Fitting a nanobody to a bacterial plasmid stabilization protein

A patch of oily side chains with charges along its rim poses two problems for a binder. It has to cover the nonpolar surface closely enough to exclude water, and it has to give the neighboring polar groups acceptable company. This site on a bacterial plasmid stabilization system protein was such a patch, with phenylalanines and a methionine lying near a glutamate and an arginine.

Target sequence: MNVVYSAEAVDDLVRLREFIAVHNPQAAHRISNELVSRIEQLCAFPEMGKQIPQFPTPSIRDFIFGNYIVRYAIHSDAITILKIWHHYENRIK

Starting nanobody sequence: QLQLVESGGGLVQAGGSMRLSCAASRNIEDLFIGWHRQAPGKQRELVAKIEGDTLTYADSVKGRFTISRDNTKNTVYLQMNSLKVEDTAVYYCAAGDMREARVYWGQGTQVTVSS

Predicted structure:
């Protein structure tokens, strides 16, 4: 099982890393690497994320890692990372 | 922290049976639990897992392998019956902790099926 990042998720990773770098430049790489590592661990247990009742398909889930939320879709041979954000950001969306 | 230690591997003839055990260093009731395997020259693949009340088996092992657990002993089991040479691999225990958003792996135990 593989991890596939959508174009939006790649942009989200870049944005989040830049946000961390503004506040703590030395931590930006460490925190972004840890986030990517935790996302890749999802392949072992794709159902670790919570189902989102508002979505029409139960294959879309949110995985919460600290203050980060990762939205992803489960397929037979891959998980697709759809969106990544900090919980502070999500209060508007 | 969670530590996982596999045991019960070894050499077995094709058609034989073997039971693997995975001892966890703490309570496993709220964890996702599974077995994966890696054959020489191949990528690690799912064998069986328990996610809450949902059991999943790889197609190649359905009807031959059974995953189970004993929460009072903090132990996960893999009963392997009708073993085939193709089942030869290092078998790894895995646990997913939703609260930590983390997956833990054991060191692996070798299973060798001889013809």
């Amino acid at each position: 099982m593989n991890v596939v990042y959508s174009a939006e998720a790649v942009d989200d990773l870049v944005r989040l890393r830049e946000f961390i770098a503004v506040h703590n430049p030395q931590a930006a790489h460490r925190i972004s690497n840890e986030l990517v590592s935790r996302i890749e661990q999802l392949c072992a247990f794709p159902e670790m994320g919570k189902q989102i009742p508002q979505f029409p398909t139960p294959s879309i889930r949110d995985f919460i890692f600290g203050n980060y939320i990762v939205r992803y879709a489960i397929h037979s041979d891959a998980i697709t990372i759809l969106k990544i954000w900090h919980h502070y950001e999500n209060r508007i969306k | 922290q969670l530590q996982l230690v596999e045991s019960g591997g070894g050499l077995v003839q094709a058609g034989g049976s073997m039971r693997l055990s995975c001892a966890a260093s703490r309570n496993i009731e709220d964890l996702f639990i599974g077995w994966h395997r890696q054959a020489p020259g191949k990528q690690r693949e799912l064998v069986a897992k328990i996610e809450g009340d949902t059991l999943t088996y790889a197609d190649s092992v359905k009807g031959r392998f059974t995953i189970s657990r004993d929460n009072t002993k903090n132990t996960v089991y893999l009963q392997m019956n009708s073993l085939k040479v193709e089942d030869t691999a290092v078998y790894y225990c895995a646990a997913g902790d939703m609260r930590e958003a983390r997956v833990y792996w054991g060191q692996g135990t070798q299973v060798t099926v001889s013809s």

All structures and binding outcomes here came from computational predictions of the complex, and none was measured. Residues are numbered sequentially along each chain, without an antibody numbering scheme.

In the starting model, the target's loop residue F45 was surrounded by the binder's F32 from CDR1, K49 and E51 from CDR2, and A94 and V103 from CDR3. The CDR3 backbone hydrogen-bonded to the target's helical residues R38 and Q41, while the framework's H36 and W105 rested against target A44.

The first mutant combined M98->L and R102->H in CDR3, and it came out behind the starting design in the prediction. Binder M98 had lain against target M48, and R102 against target R38 despite their shared positive charge. The mutant could not be placed reliably on the target, so the contacts did not reveal which substitution was responsible.

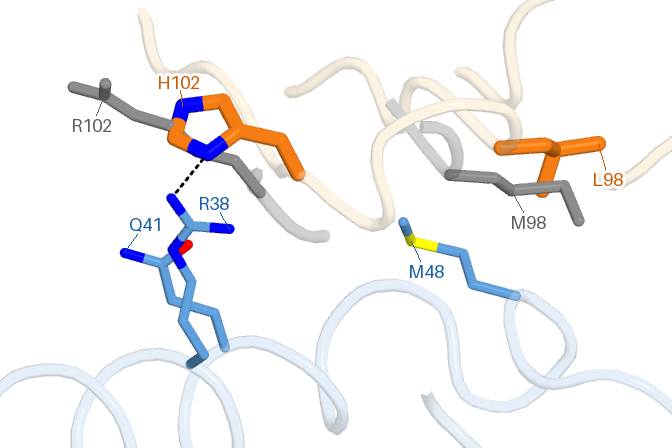
M98->L and R102->H near target R38, Q41 and M48, with old side chains in gray, new ones in orange and target residues in blue. These views use one predicted model apiece and draw its polar contacts as dashes; the discussion ignores those that don't recur across predictions.

A101->S, also in CDR3, was expected to give a stronger binder. Serine kept alanine's backbone hydrogen bond to target R38 and its contact with target F63, and added a hydrogen bond to the backbone of target I64. A small hydroxyl can reach an exposed strand backbone with little added bulk, which may have helped in this setting. This became the best design so far.

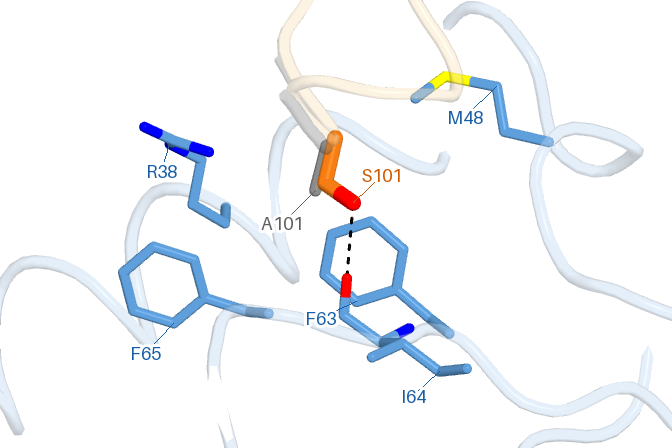
A101->S with target R38, M48, F63, I64 and F65.

On that background, E51->I in CDR2 left the prediction essentially unchanged. The glutamate had touched target F45 and E47 and hydrogen-bonded to the E47 backbone, at the price of bringing two negative charges together. Isoleucine kept only the contact with E47, which now formed a salt bridge with binder K49. The gains and losses may have cancelled, and the substitution was not kept.

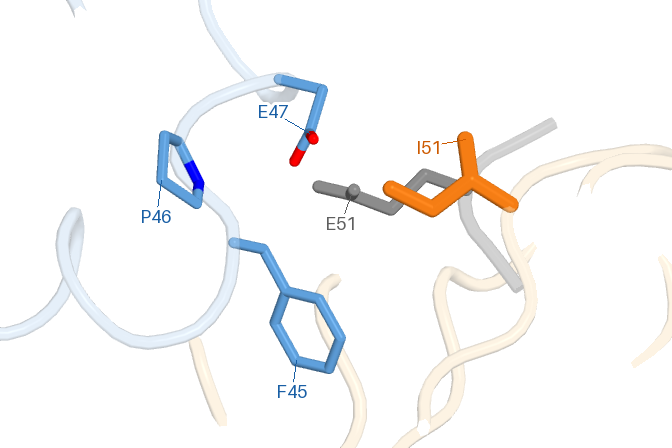
E51->I beside target F45, P46 and E47.

With E51->K, the design came out ahead in the prediction. Lysine gave up the glutamate's contacts and made no lasting ones of its own, while binder K49 again paired with target E47. Isoleucine had allowed that salt bridge too, so the advantage plausibly came from adding positive charge in the neighborhood of an acidic residue. K51 joined S101 in the best design so far.

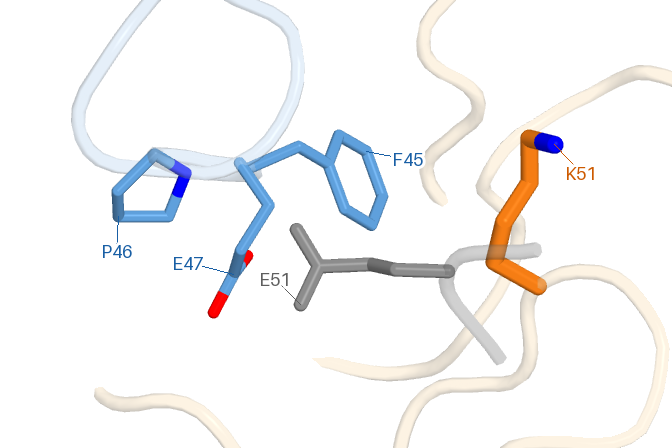
E51->K beside target F45, P46 and E47.

A mutant carrying A94->M and A95->Y at the base of CDR3 fell far behind in the prediction. Binder A94 had sat against target F45, which A95 only grazed, and no dependable complex emerged once both were enlarged. Crowding was a likely cause, although it could not be assigned to either substitution.

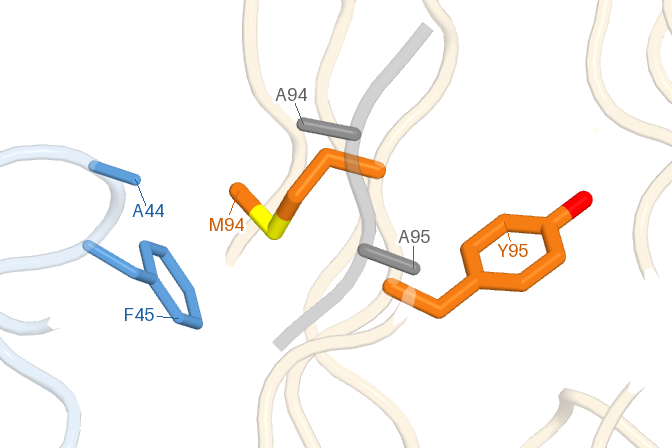
A94->M and A95->Y with target A44 and F45.

F32->G in CDR1 was expected to make a much weaker binder. The phenylalanine ring had spanned target F45, E47 and M48, and without it the nanobody had no well-defined position. Glycine has no side chain to offer, so it probably left this largely nonpolar surface uncovered.

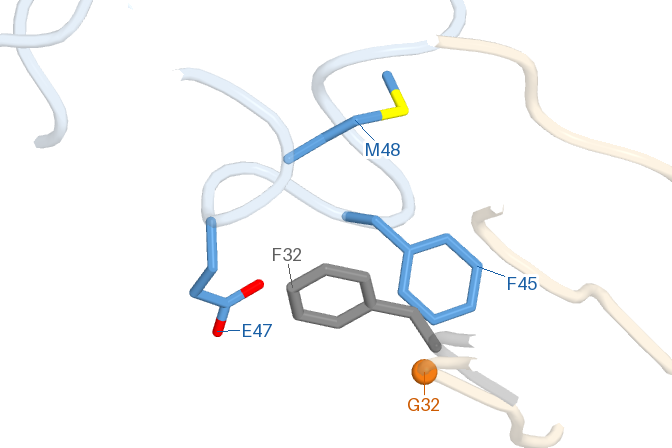
F32->G facing target F45, E47 and M48.

Pairing I33->L in CDR1 with S101->G in CDR3 produced a predicted tie with the best design so far. Binder residue 33 only brushed target F45 in either form. Glycine retained the backbone hydrogen bond to target R38 but lost serine's contact with F63 and its bond to I64 on the target strand. Those interactions were apparently dispensable, unless the leucine compensated. Neither substitution was carried forward.

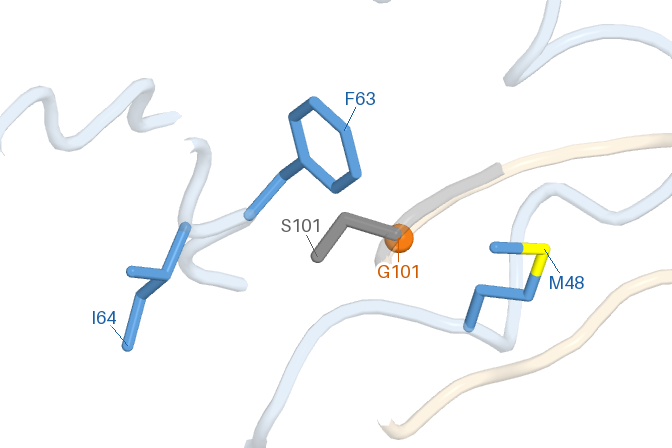
S101->G with target M48, F63 and I64.

The prediction put V103->N, in CDR3, far behind. Valine had nestled among target Q41, A44 and F45 while its backbone hydrogen-bonded to Q41. Asparagine made a hydrogen bond to the backbone of Q41 but lost the packing. A polar amide seemed a poor replacement for hydrocarbon next to an alanine and an aromatic ring.

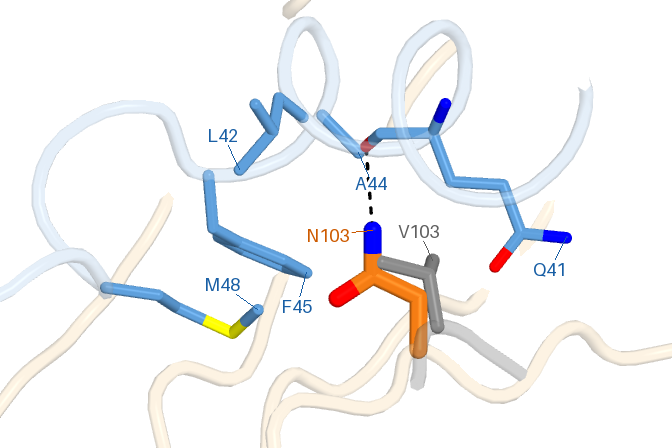
V103->N among target Q41, L42, A44, F45 and M48.

M98->V together with S101->A, both in CDR3, was expected to yield a stronger binder. Valine touched target M48 as methionine had. Alanine gave up the hydrogen bond to target I64, kept the backbone bond to R38, and now lay against target F65 as well as F63. A less flexible side chain at 98 and more nonpolar contact at 101 could each have contributed. Both were carried into the best design so far, alongside K51.

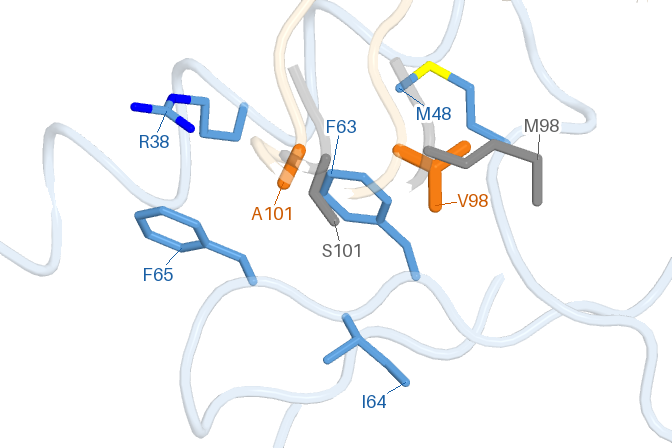
M98->V and S101->A with target R38, M48, F63, I64 and F65.

Against this design, F32->N came out far behind in the prediction. Where the binder's ring had covered target F45, E47 and M48, the mutant showed no trustworthy arrangement. Asparagine is shorter and prefers hydrogen-bonding partners, so it presumably could not supply the broad nonpolar face that glycine had also lacked.

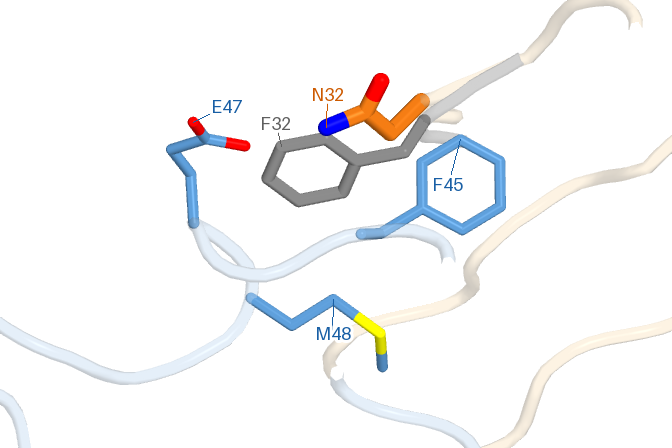
F32->N facing target F45, E47 and M48.

A weaker binder was expected from A94->V. Valine still met target F45, but binder H36 lost its contact with that ring and binder V103 lost its contact with target A44. The two extra methyl groups may have wedged the surfaces apart. A substitution can preserve its own contact and still disturb those around it.

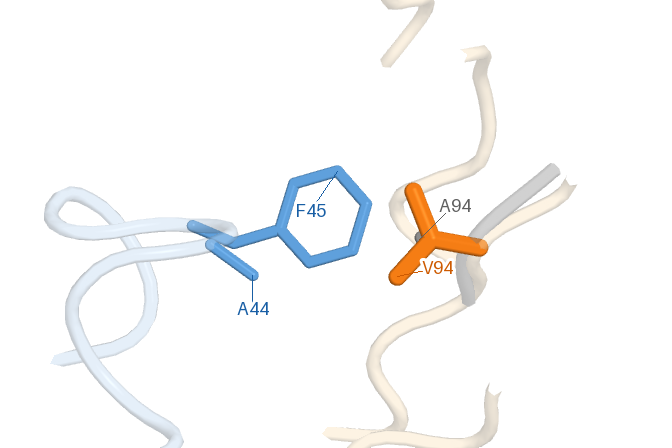
A94->V with target A44 and F45.

The V103->I mutant trailed the best design so far in the prediction. Isoleucine touched target Q41, A44, F45 and M48, just as valine did in that design, but the backbone hydrogen bond to Q41 disappeared. The longer side chain perhaps nudged the CDR3 backbone out of position, since hydrogen bonds are sensitive to small shifts in distance and angle.

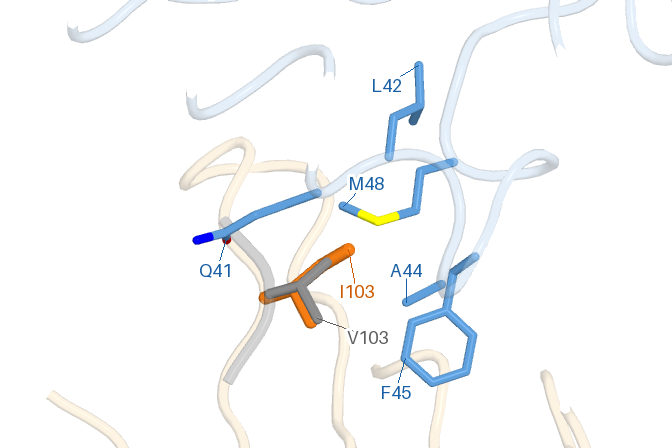
V103->I among target Q41, L42, A44, F45 and M48.

With V98->W, the nanobody was expected to be a far weaker binder. Tryptophan lay against target M48 as valine had, so the contacts alone did not explain the drop. Its large, rigid ring system may have been hard for the CDR3 loop to accommodate.

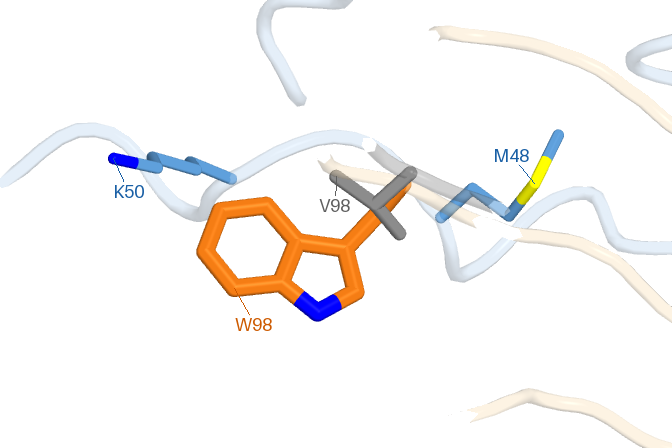
V98->W near target M48 and K50.

Combining F32->L in CDR1 with R102->D in CDR3 sent the design far behind in the prediction. Binder F32 had covered target F45, E47 and M48, and R102 had leaned on target R38. In principle leucine preserves nonpolar character and aspartate complements an arginine, yet no credible complex resulted. Both replacements are shorter and may have sacrificed packing, but their effects could not be separated.

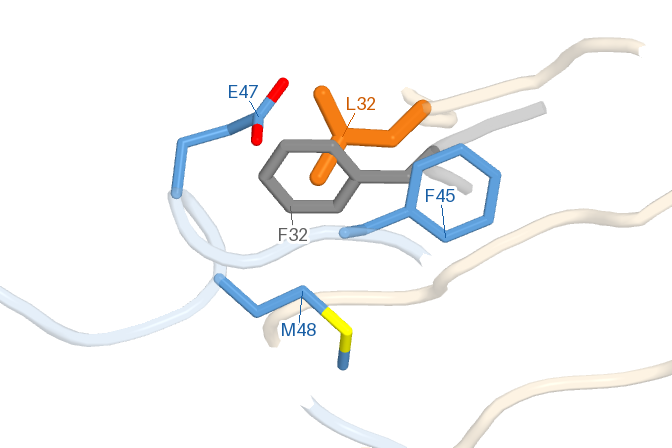
F32->L facing target F45, E47 and M48.

V98->P was expected to give a much weaker binder. Proline only skimmed target M48, where valine had made firm contact. Farther away, binder H36 lost both its hydrogen bond to the backbone of target A44 and its contact with F45. Proline restricts backbone geometry, so it may have reshaped CDR3 and shifted how the whole nanobody sat.

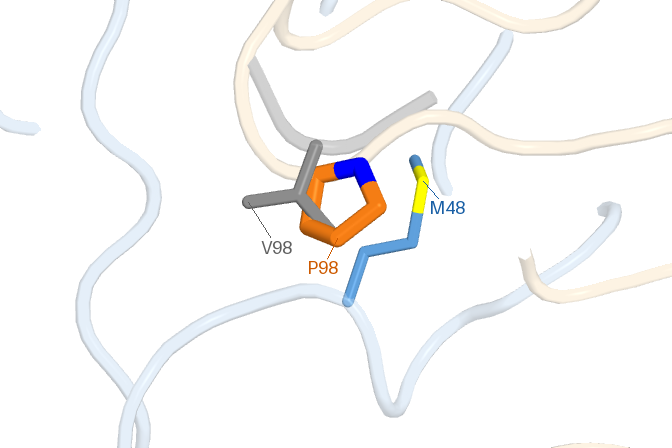
V98->P next to target M48.

The CDR3 pair A94->L and R102->T came out behind in the prediction. Leucine stayed against target F45, and threonine replaced arginine's packing against target R38 with a hydrogen bond. In the framework, however, H36 lost its bond to target A44 and its contact with F45, and W105 parted from A44. This resembled the disturbance seen with valine at 94, although the threonine could have shared the blame.

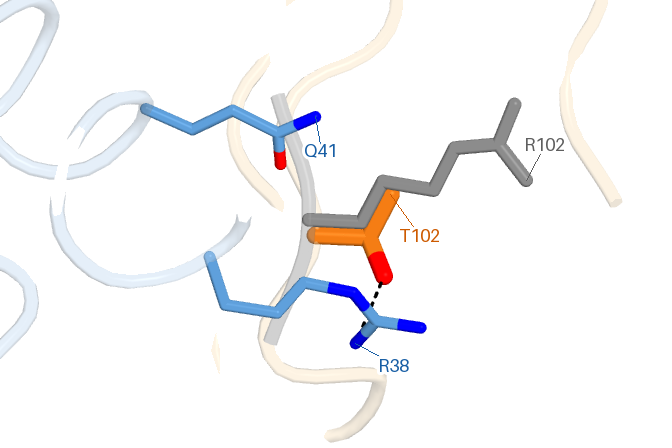
R102->T with target R38 and Q41.

For A94->F, the expectation was a far weaker binder. Alanine's methyl group had fitted against target F45, whereas the phenylalanine mutant found no convincing placement. Two aromatic rings can pack favorably when there is space, but the variants at binder position 94 together suggested that there was very little.

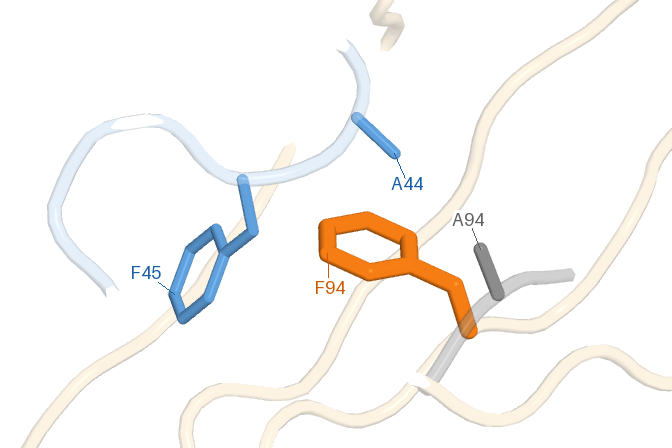
A94->F with target A44 and F45.

D97->W in CDR3 landed far behind in the prediction. The aspartate had made only glancing contact with target M48, yet with tryptophan in its place the binding arrangement became uncertain. So slight a contact did not account for the loss. The aspartate may have supported the loop's shape, or the ring may not have fitted.

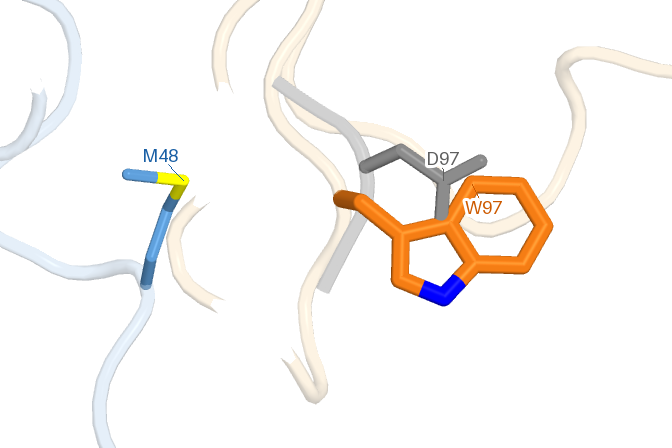
D97->W next to target M48.

The D97->Y mutant was expected to be a much weaker binder as well. The light touch on target M48 again gave way to a complex that could not be modelled with confidence. Tyrosine, like tryptophan, both added bulk and removed a negative charge, and either change could have been the cause.

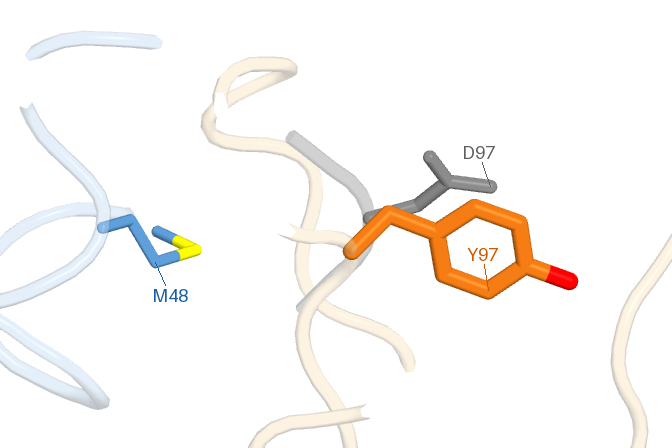
D97->Y next to target M48.

The best design overall was the one produced by M98->V and S101->A. Because position 101 had returned to alanine, it differed from the start only by E51->K and M98->V. It came out far ahead of the starting nanobody in the prediction, with moderate confidence in its modelled interface.

Final nanobody sequence: QLQLVESGGGLVQAGGSMRLSCAASRNIEDLFIGWHRQAPGKQRELVAKIKGDTLTYADSVKGRFTISRDNTKNTVYLQMNSLKVEDTAVYYCAAGDVREARVYWGQGTQVTVSS

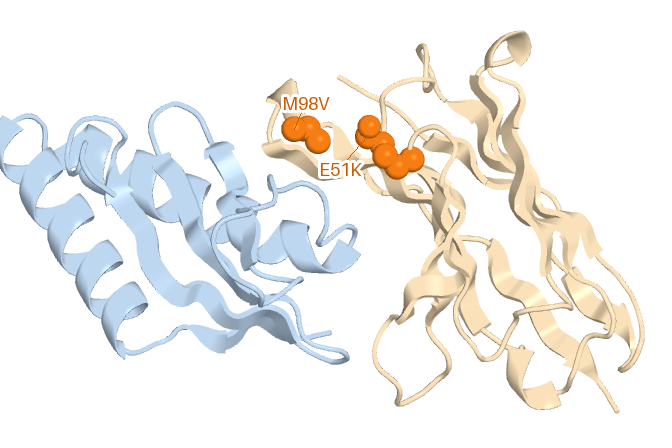
The whole final complex, with the target in pale blue, the binder in pale orange and side chains that differ from the start as orange spheres.

For this target, the predictions favored a closely fitted, mostly nonpolar surface around its A44, F45 and M48. On the binder, that meant phenylalanine at 32, a side chain as small as alanine at 94, and compact valines at 98 and 103, supported by framework residues H36 and W105. Backbone hydrogen bonds from binder residues 100, 101 and 103 tied CDR3 to target R38 and Q41. Small residues suited position 101, and arginine stayed at 102, though it was never varied alone. Near target E47 the predictions favored positive charge, with binder K49 forming the salt bridge and lysine replacing glutamate at 51.

The changes to avoid, by the same predictions, were removing the binder's ring at 32, enlarging 94, making 103 polar or longer, placing large aromatics at 97 or 98, and putting proline at 98. Extra hydrophobic bulk repeatedly fared worse than a smaller side chain that left the surrounding contacts intact.